User: The target is an RNA polymerase alpha subunit C-terminal domain-containing protein from Bacteroidota.

Target sequence: MIMNKQAQTHPIATLETTVEFREACRKHGFETFEELLEIQSEDLTGKYCFSMHNLMEFVEIARKLGLEDEIKEGDWW

Starting nanobody, numbered sequentially: QVQLQESGGGLVQAGGSLRLSCAASGGTDSILRMGWFRQAPGKEREFVAASNSLLDRTYYADSVRGRFTISRDNAKNTVYLEMNSLKPEDTAVYYCAAQGFDGRASPNSEYWTFWGQGTQVTVSS

Folding the sequences together gives this model.
């Protein structure tokens, strides 16, 4: 059975964020923090046009939520 | 504008150790990853190790895993490479490299934007 990862999701609207972060999320229709965690961090800054400050805030929020280990990075071998 | 300066290279006997340092200056707020590549004469530049300063994660090439350790001092914008159990095949020019937030997390040197001038490491048998 695939766990329902939204059983304990974090709506972005409920998080303490900068206006810039909320705007970056709204621009691409991101509603939960978990949606961001499913995206490679390089794609957040590339495909989804997150600024350096948006990425830093994303990581800080992940740490506060205890989710930093779920952040996706790279295709290292 | 970002400048990388390596130090710590030299001559060492096989089985020995060296510690390399790479200090970053100029525009360092934009740096996300720092790492090391190396190039032996007549060979392609190859990835050695990398550290992500934001995520506290490290990565190693298989050929050095368990022998080399990358570490960082974020207050000094400096990355270190501790090289142990050195072998003659580790002989190379070692280059510090860095990526910004728009860089792709990859061992492929073409994705790394900033480069030092290199420091020679020579391991004698």
């Amino acid at each position: 059975m695939i766990m329902n990862k939204q059983a304990q999701t974090h709506p972005i609207a409920t998080l303490e964020t900068t206006v810039e972060f909320r705007e970056a999320c709204r621009k691409h229709g991101f509603e939960t923090f978990e949606e961001l965690l499913e995206i490679q961090s390089e794609d957040l800054t590339g495909k989804y046009c997150f600024s350096m400050h948006n990425l830093m805030e994303f990581v800080e929020i992940a740490r506060k939520l205890g989710l930093e280990d779920e952040i996706k990075e790279g295709d290292w071998w | 504008q970002v400048q990388l300066q390596e130090s710590g290279g030299g001559l060492v006997q096989a089985g020995g150790s060296l510690r390399l340092s790479c200090a970053a200056s100029g525009g360092t707020d934009s740096i996300l990853r720092m790492g090391w590549f190396r190039q032996a004469p007549g060979k392609e530049r190859e990835f050695v190790a990398a550290s992500n300063s934001l995520l506290d994660r490290t990565y190693y090439a298989d050929s050095v895993r368990g022998r080399f350790t990358i570490s960082r001092d974020n207050a000094k914008n400096t990355v270190y490479l501790e090289m142990n159990s050195l072998k003659p095949e580790d002989t190379a020019v070692y280059y510090c490299a860095a990526q910004g937030f728009d860089g792709r997390a990859s061992p492929n040197s073409e994705y790394w934007t900033f480069w030092g001038q290199g420091t020679q490491v020579t391991v004698s048998s």

All structures and binding changes here come from computation, not from experiment.

What does L54H do in the nanobody's CDR2?

Expert: It is predicted to weaken binding. Leucine lies against target L55, M56 and V59, and its backbone hydrogen-bonds to target R63. Histidine keeps only the M56 contact, suggesting that a polar ring suits this hydrophobic patch poorly.

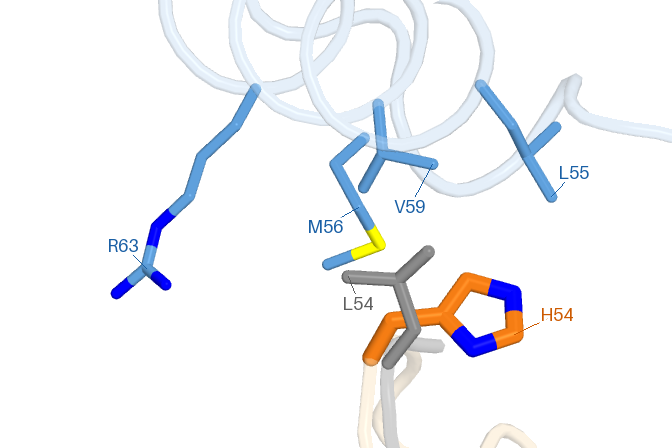
L54H near target L55, M56, V59 and R63, with the old side chain gray, the new one orange and target residues blue. These views use one predicted model apiece and draw its polar contacts as dashes; a bond that most other predictions lack is treated as absent in the text.

User: What about R33P in CDR1?

Expert: Computed binding drops sharply, and the variant cannot be placed reliably on the target. Arginine forms a salt bridge with target E73. Proline has no charge to offer and may also distort the backbone.

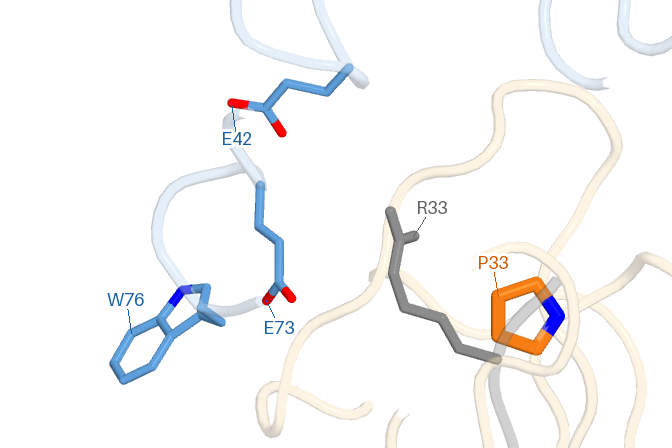
R33P with target E42, E73 and W76.

User: How does L54W compare with the starting design?

Expert: The predicted effect is negative. Tryptophan keeps the contacts with target L55, V59 and R63 but loses M56. Binder N52 also loses its packing against target E73, and binder F101 its backbone hydrogen bond to target T45. The bulky ring may shift the fit.

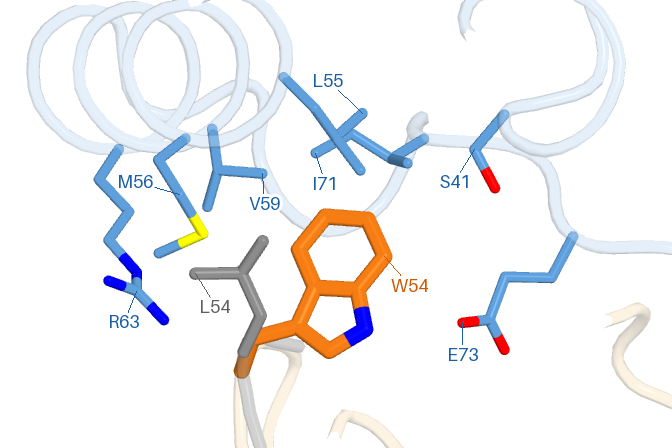
L54W with target L55, M56, V59 and R63.

User: And D56E in CDR2?

Expert: It is predicted to be beneficial, and this variant becomes the running best. Aspartate has no stable target contact, while the longer glutamate just reaches target R63. Binder R33 and R57 gain contacts with target W76 and I71, respectively, though binder A105 loses a backbone hydrogen bond to target E42. The benefit may be partly indirect.

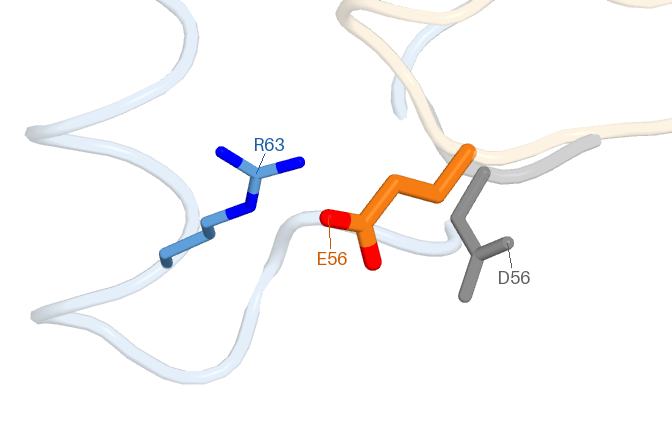
D56E beside target R63.

User: What happens with L54S/P107G, in CDR2 and CDR3?

Expert: Binding is predicted to weaken greatly, with no trustworthy model of the complex. Serine removes the leucine covering the target's hydrophobic patch, and glycine removes the proline ring resting on target W76. Either loss could be responsible.

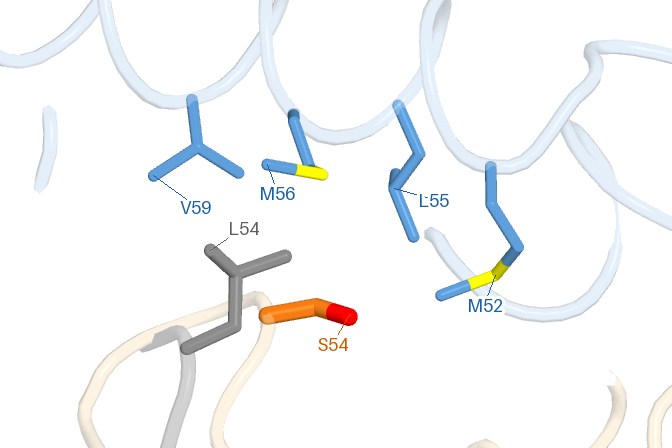
L54S with target M52, L55, M56 and V59.

User: What about R57N/S106L, in the same two loops?

Expert: The pair is predicted to be strongly deleterious, and the binding position is uncertain. Binder R57 hydrogen-bonds to the backbone of target E68 and I71, which asparagine may be too short to reach. Binder S106 only grazes target W76, and leucine's separate effect there is unknown.

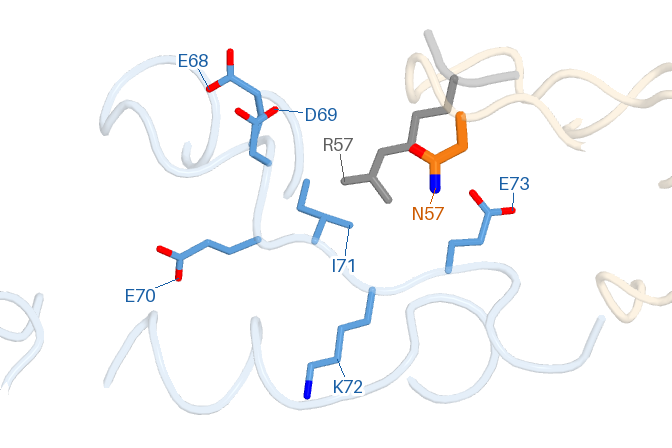
R57N beside target residues E68 through E73.

User: And R57Y/F101S?

Expert: Computed binding again falls steeply, without a dependable pose. Tyrosine replaces the flexible, positive side chain that reaches the target backbone, while serine removes a CDR3 ring lying against target M52. Both could matter.

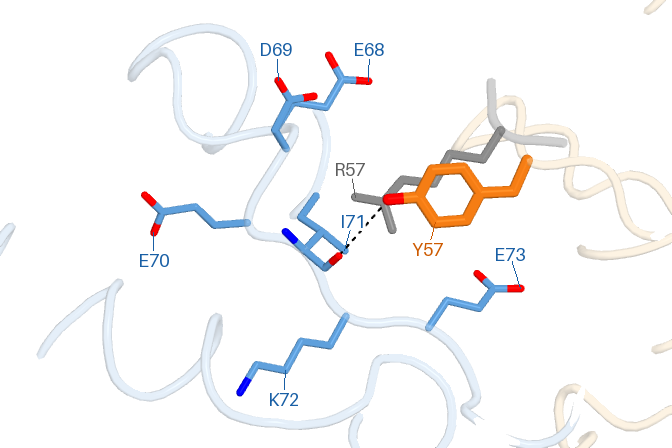
R57Y beside target residues E68 through E73.

User: How does E56R/D102T fare?

Expert: It is predicted to strengthen binding and becomes the running best. The new R56 lies against target R63 despite their like charges. In CDR3, T102 brushes target T45 much as aspartate does, and binder F101 gains a contact with target S51. Removing two negative charges may suit this acidic target, but neither substitution can be credited alone.

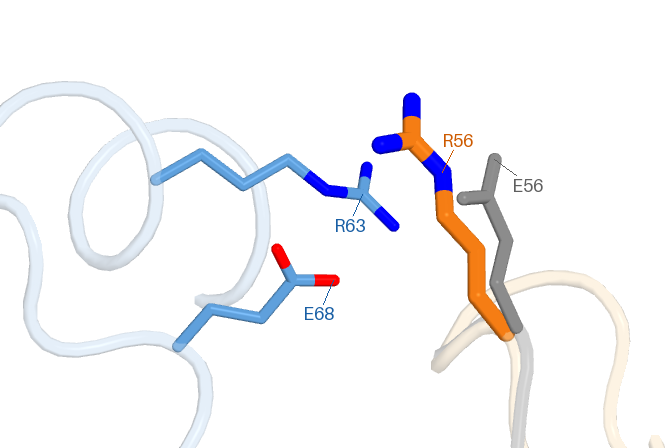
E56R with target R63 and E68.

User: What does S106P do in CDR3?

Expert: Computed binding goes down. Serine's light contact with target W76 disappears, and the neighboring binder residues A105 and P107 lose contact with target E73 and W76, respectively. Binder R33 gains a salt bridge to target E42, but the stiffer loop seems to sit less well.

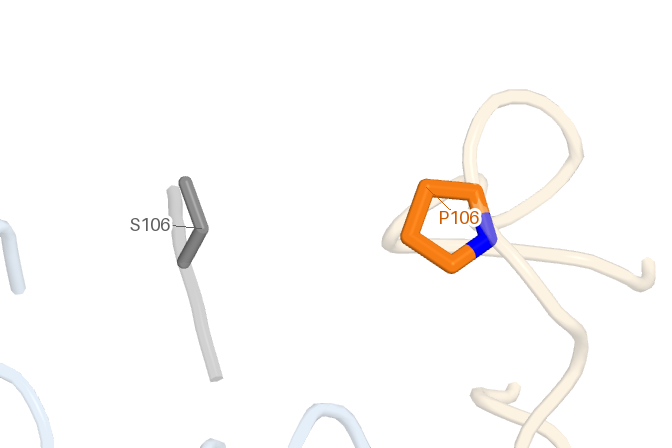
S106P, with the old binder overlaid on the new pose.

User: What about L55V/P107W in the binder?

Expert: The predicted effect is strongly negative. In CDR2, L55 touches target V59, I71 and E73, whereas the shorter valine reaches only V59. Binder R56 also loses its packing against target R63. W107 contacts both target W76 and W77, and binder R57 gains a hydrogen bond to the backbone of target D69, but these gains apparently do not compensate.

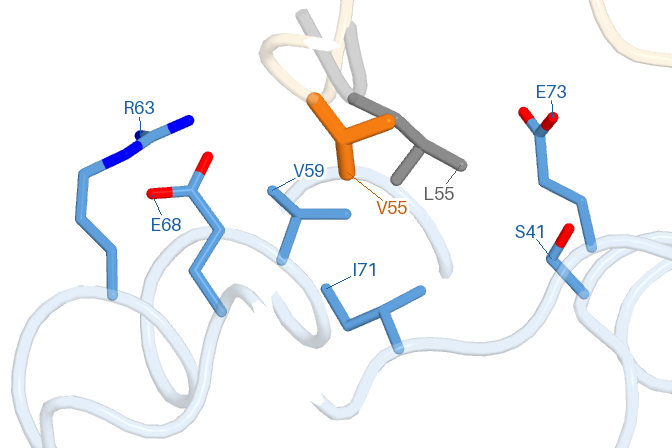
Binder L55V with target V59, I71 and E73.

User: And L32E in CDR1?

Expert: It is predicted to be neutral. Leucine's contact with target L55 gives way to a negative charge near target E73, and binder F101 loses its contact with target S51. These changes look unfavorable, so the contacts do not explain the tolerance.

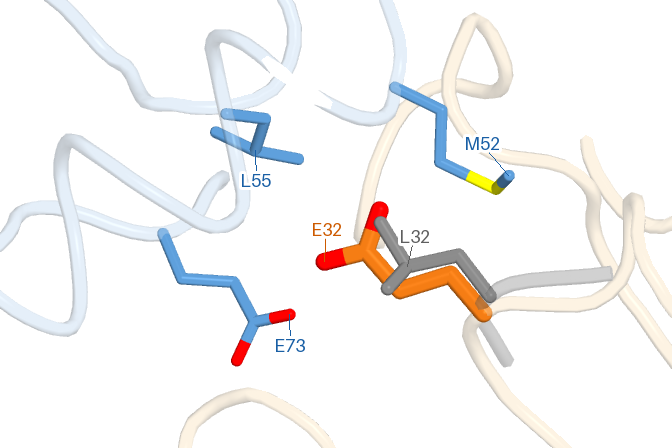
L32E with target M52, L55 and E73.

User: What does R57K change?

Expert: Computed binding stays about level, and the running best keeps arginine. Lysine retains the hydrogen bond to the backbone of target I71, loses the one to E68, and lies against E73. Another long, positive side chain seems able to serve here.

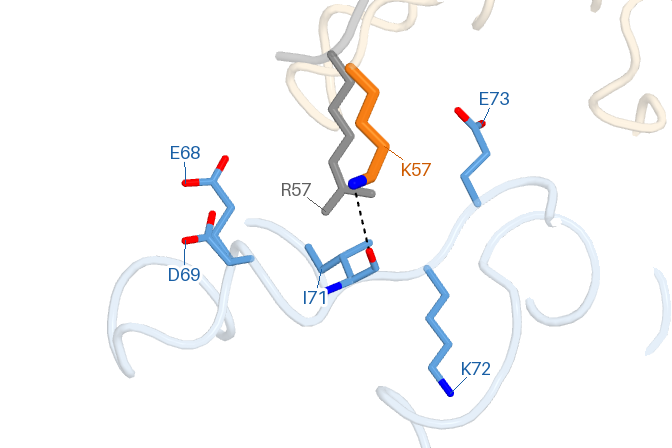
R57K with target E68, I71 and E73.

User: How about N52Y/F101I, in CDR2 and CDR3?

Expert: Together they are predicted to weaken binding substantially. Tyrosine still touches target E73 but lacks asparagine's hydrogen bond to it. Isoleucine keeps the contacts with target T45 and M52 but loses S51, and binder R56 no longer rests against target R63. The blame cannot be divided between the substitutions.

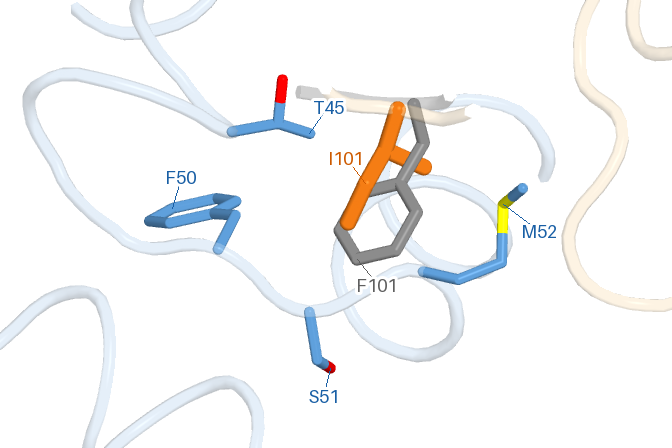
F101I with target T45, F50, S51 and M52.

User: What happens when L32E/S106P are made together?

Expert: The predicted effect is positive, making this the running best. P106 now sits against target W76, while E32 only skims target L55. Binder R33 gains a salt bridge to target E42 and a contact with W77, and binder R57 gains a salt bridge to target E73. Binder N52 loses its contacts with target E73, and binder F101 its hydrogen bond to target T45. Since L32E alone is predicted to be neutral and S106P deleterious, the pair may favor a different fit.

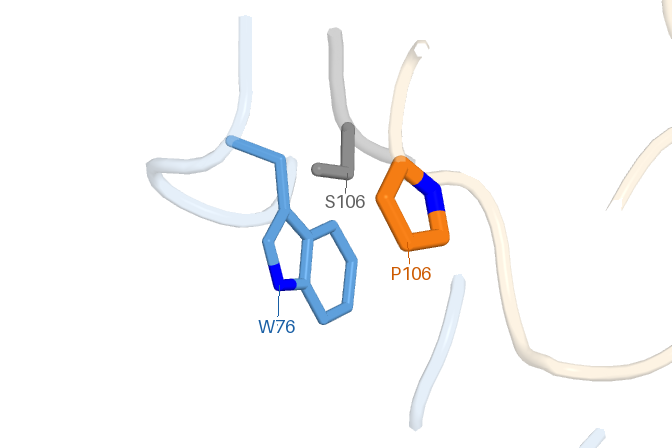
S106P beside target W76.

User: What about L55Q/P107L in the binder?

Expert: Computed binding goes down sharply, and the modeled placement is unreliable. Glutamine puts a polar group where leucine meets target I71 and E73. P107L removes the rigid ring against target W76 and W77. Either could disrupt the fit.

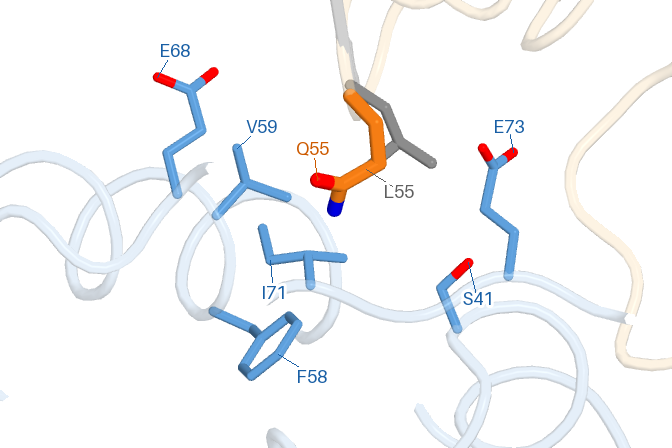
Binder L55Q near target V59, I71 and E73, with the variant overlaid on the earlier design's pose.

User: And L54Y?

Expert: It is predicted to be highly deleterious. Tyrosine touches target M52 and M56, giving up L55, V59 and the backbone hydrogen bond to R63. Binder A105 also loses its backbone hydrogen bond to target W77. Like histidine and tryptophan, this ring seems to fit the patch less well than leucine.

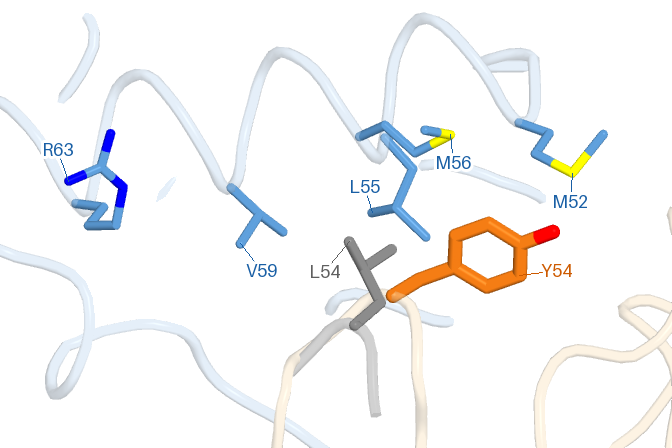
L54Y with target M52, L55, M56, V59 and R63.

User: Which design is best overall, and what does this target want?

Expert: The best carries L32E/D56R/D102T/S106P. Its predicted binding is far stronger than the starting design's, with moderate confidence in the interface.

Final sequence: QVQLQESGGGLVQAGGSLRLSCAASGGTDSIERMGWFRQAPGKEREFVAASNSLLRRTYYADSVRGRFTISRDNAKNTVYLEMNSLKPEDTAVYYCAAQGFTGRAPPNSEYWTFWGQGTQVTVSS

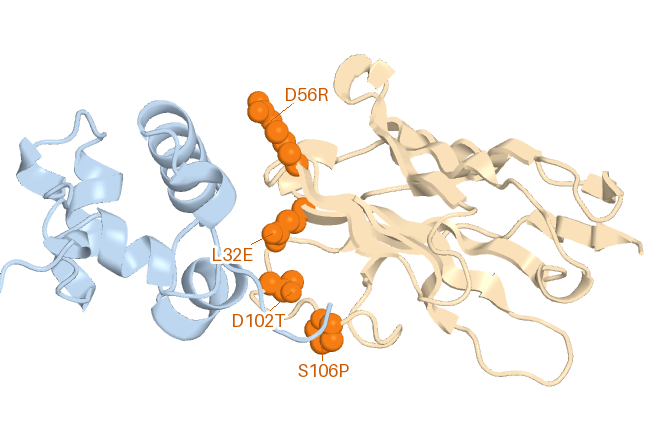
The final complex, with the target pale blue, the binder pale orange and side chains that differ from the start as orange spheres.

The predictions favor leucine at binder position 54, against target L55, M56 and V59. They also favor long, positive side chains: R33 pairs with target E42 and E73, R56 with E68, and R57 with E73 and the nearby backbone. Lysine is tolerated at 57. Binder Y59 adds a hydrogen bond to target E73.

Target W76 and W77 are covered by binder F47, Y59, A105, P106 and P107, with P106 favored only alongside E32. Binder L55, F101 and P107 appear worth keeping for their nonpolar contacts, although each is replaced only in paired substitutions. The predictions argue against aromatic rings at 54, proline at 33 and, less certainly, uncharged side chains at 57.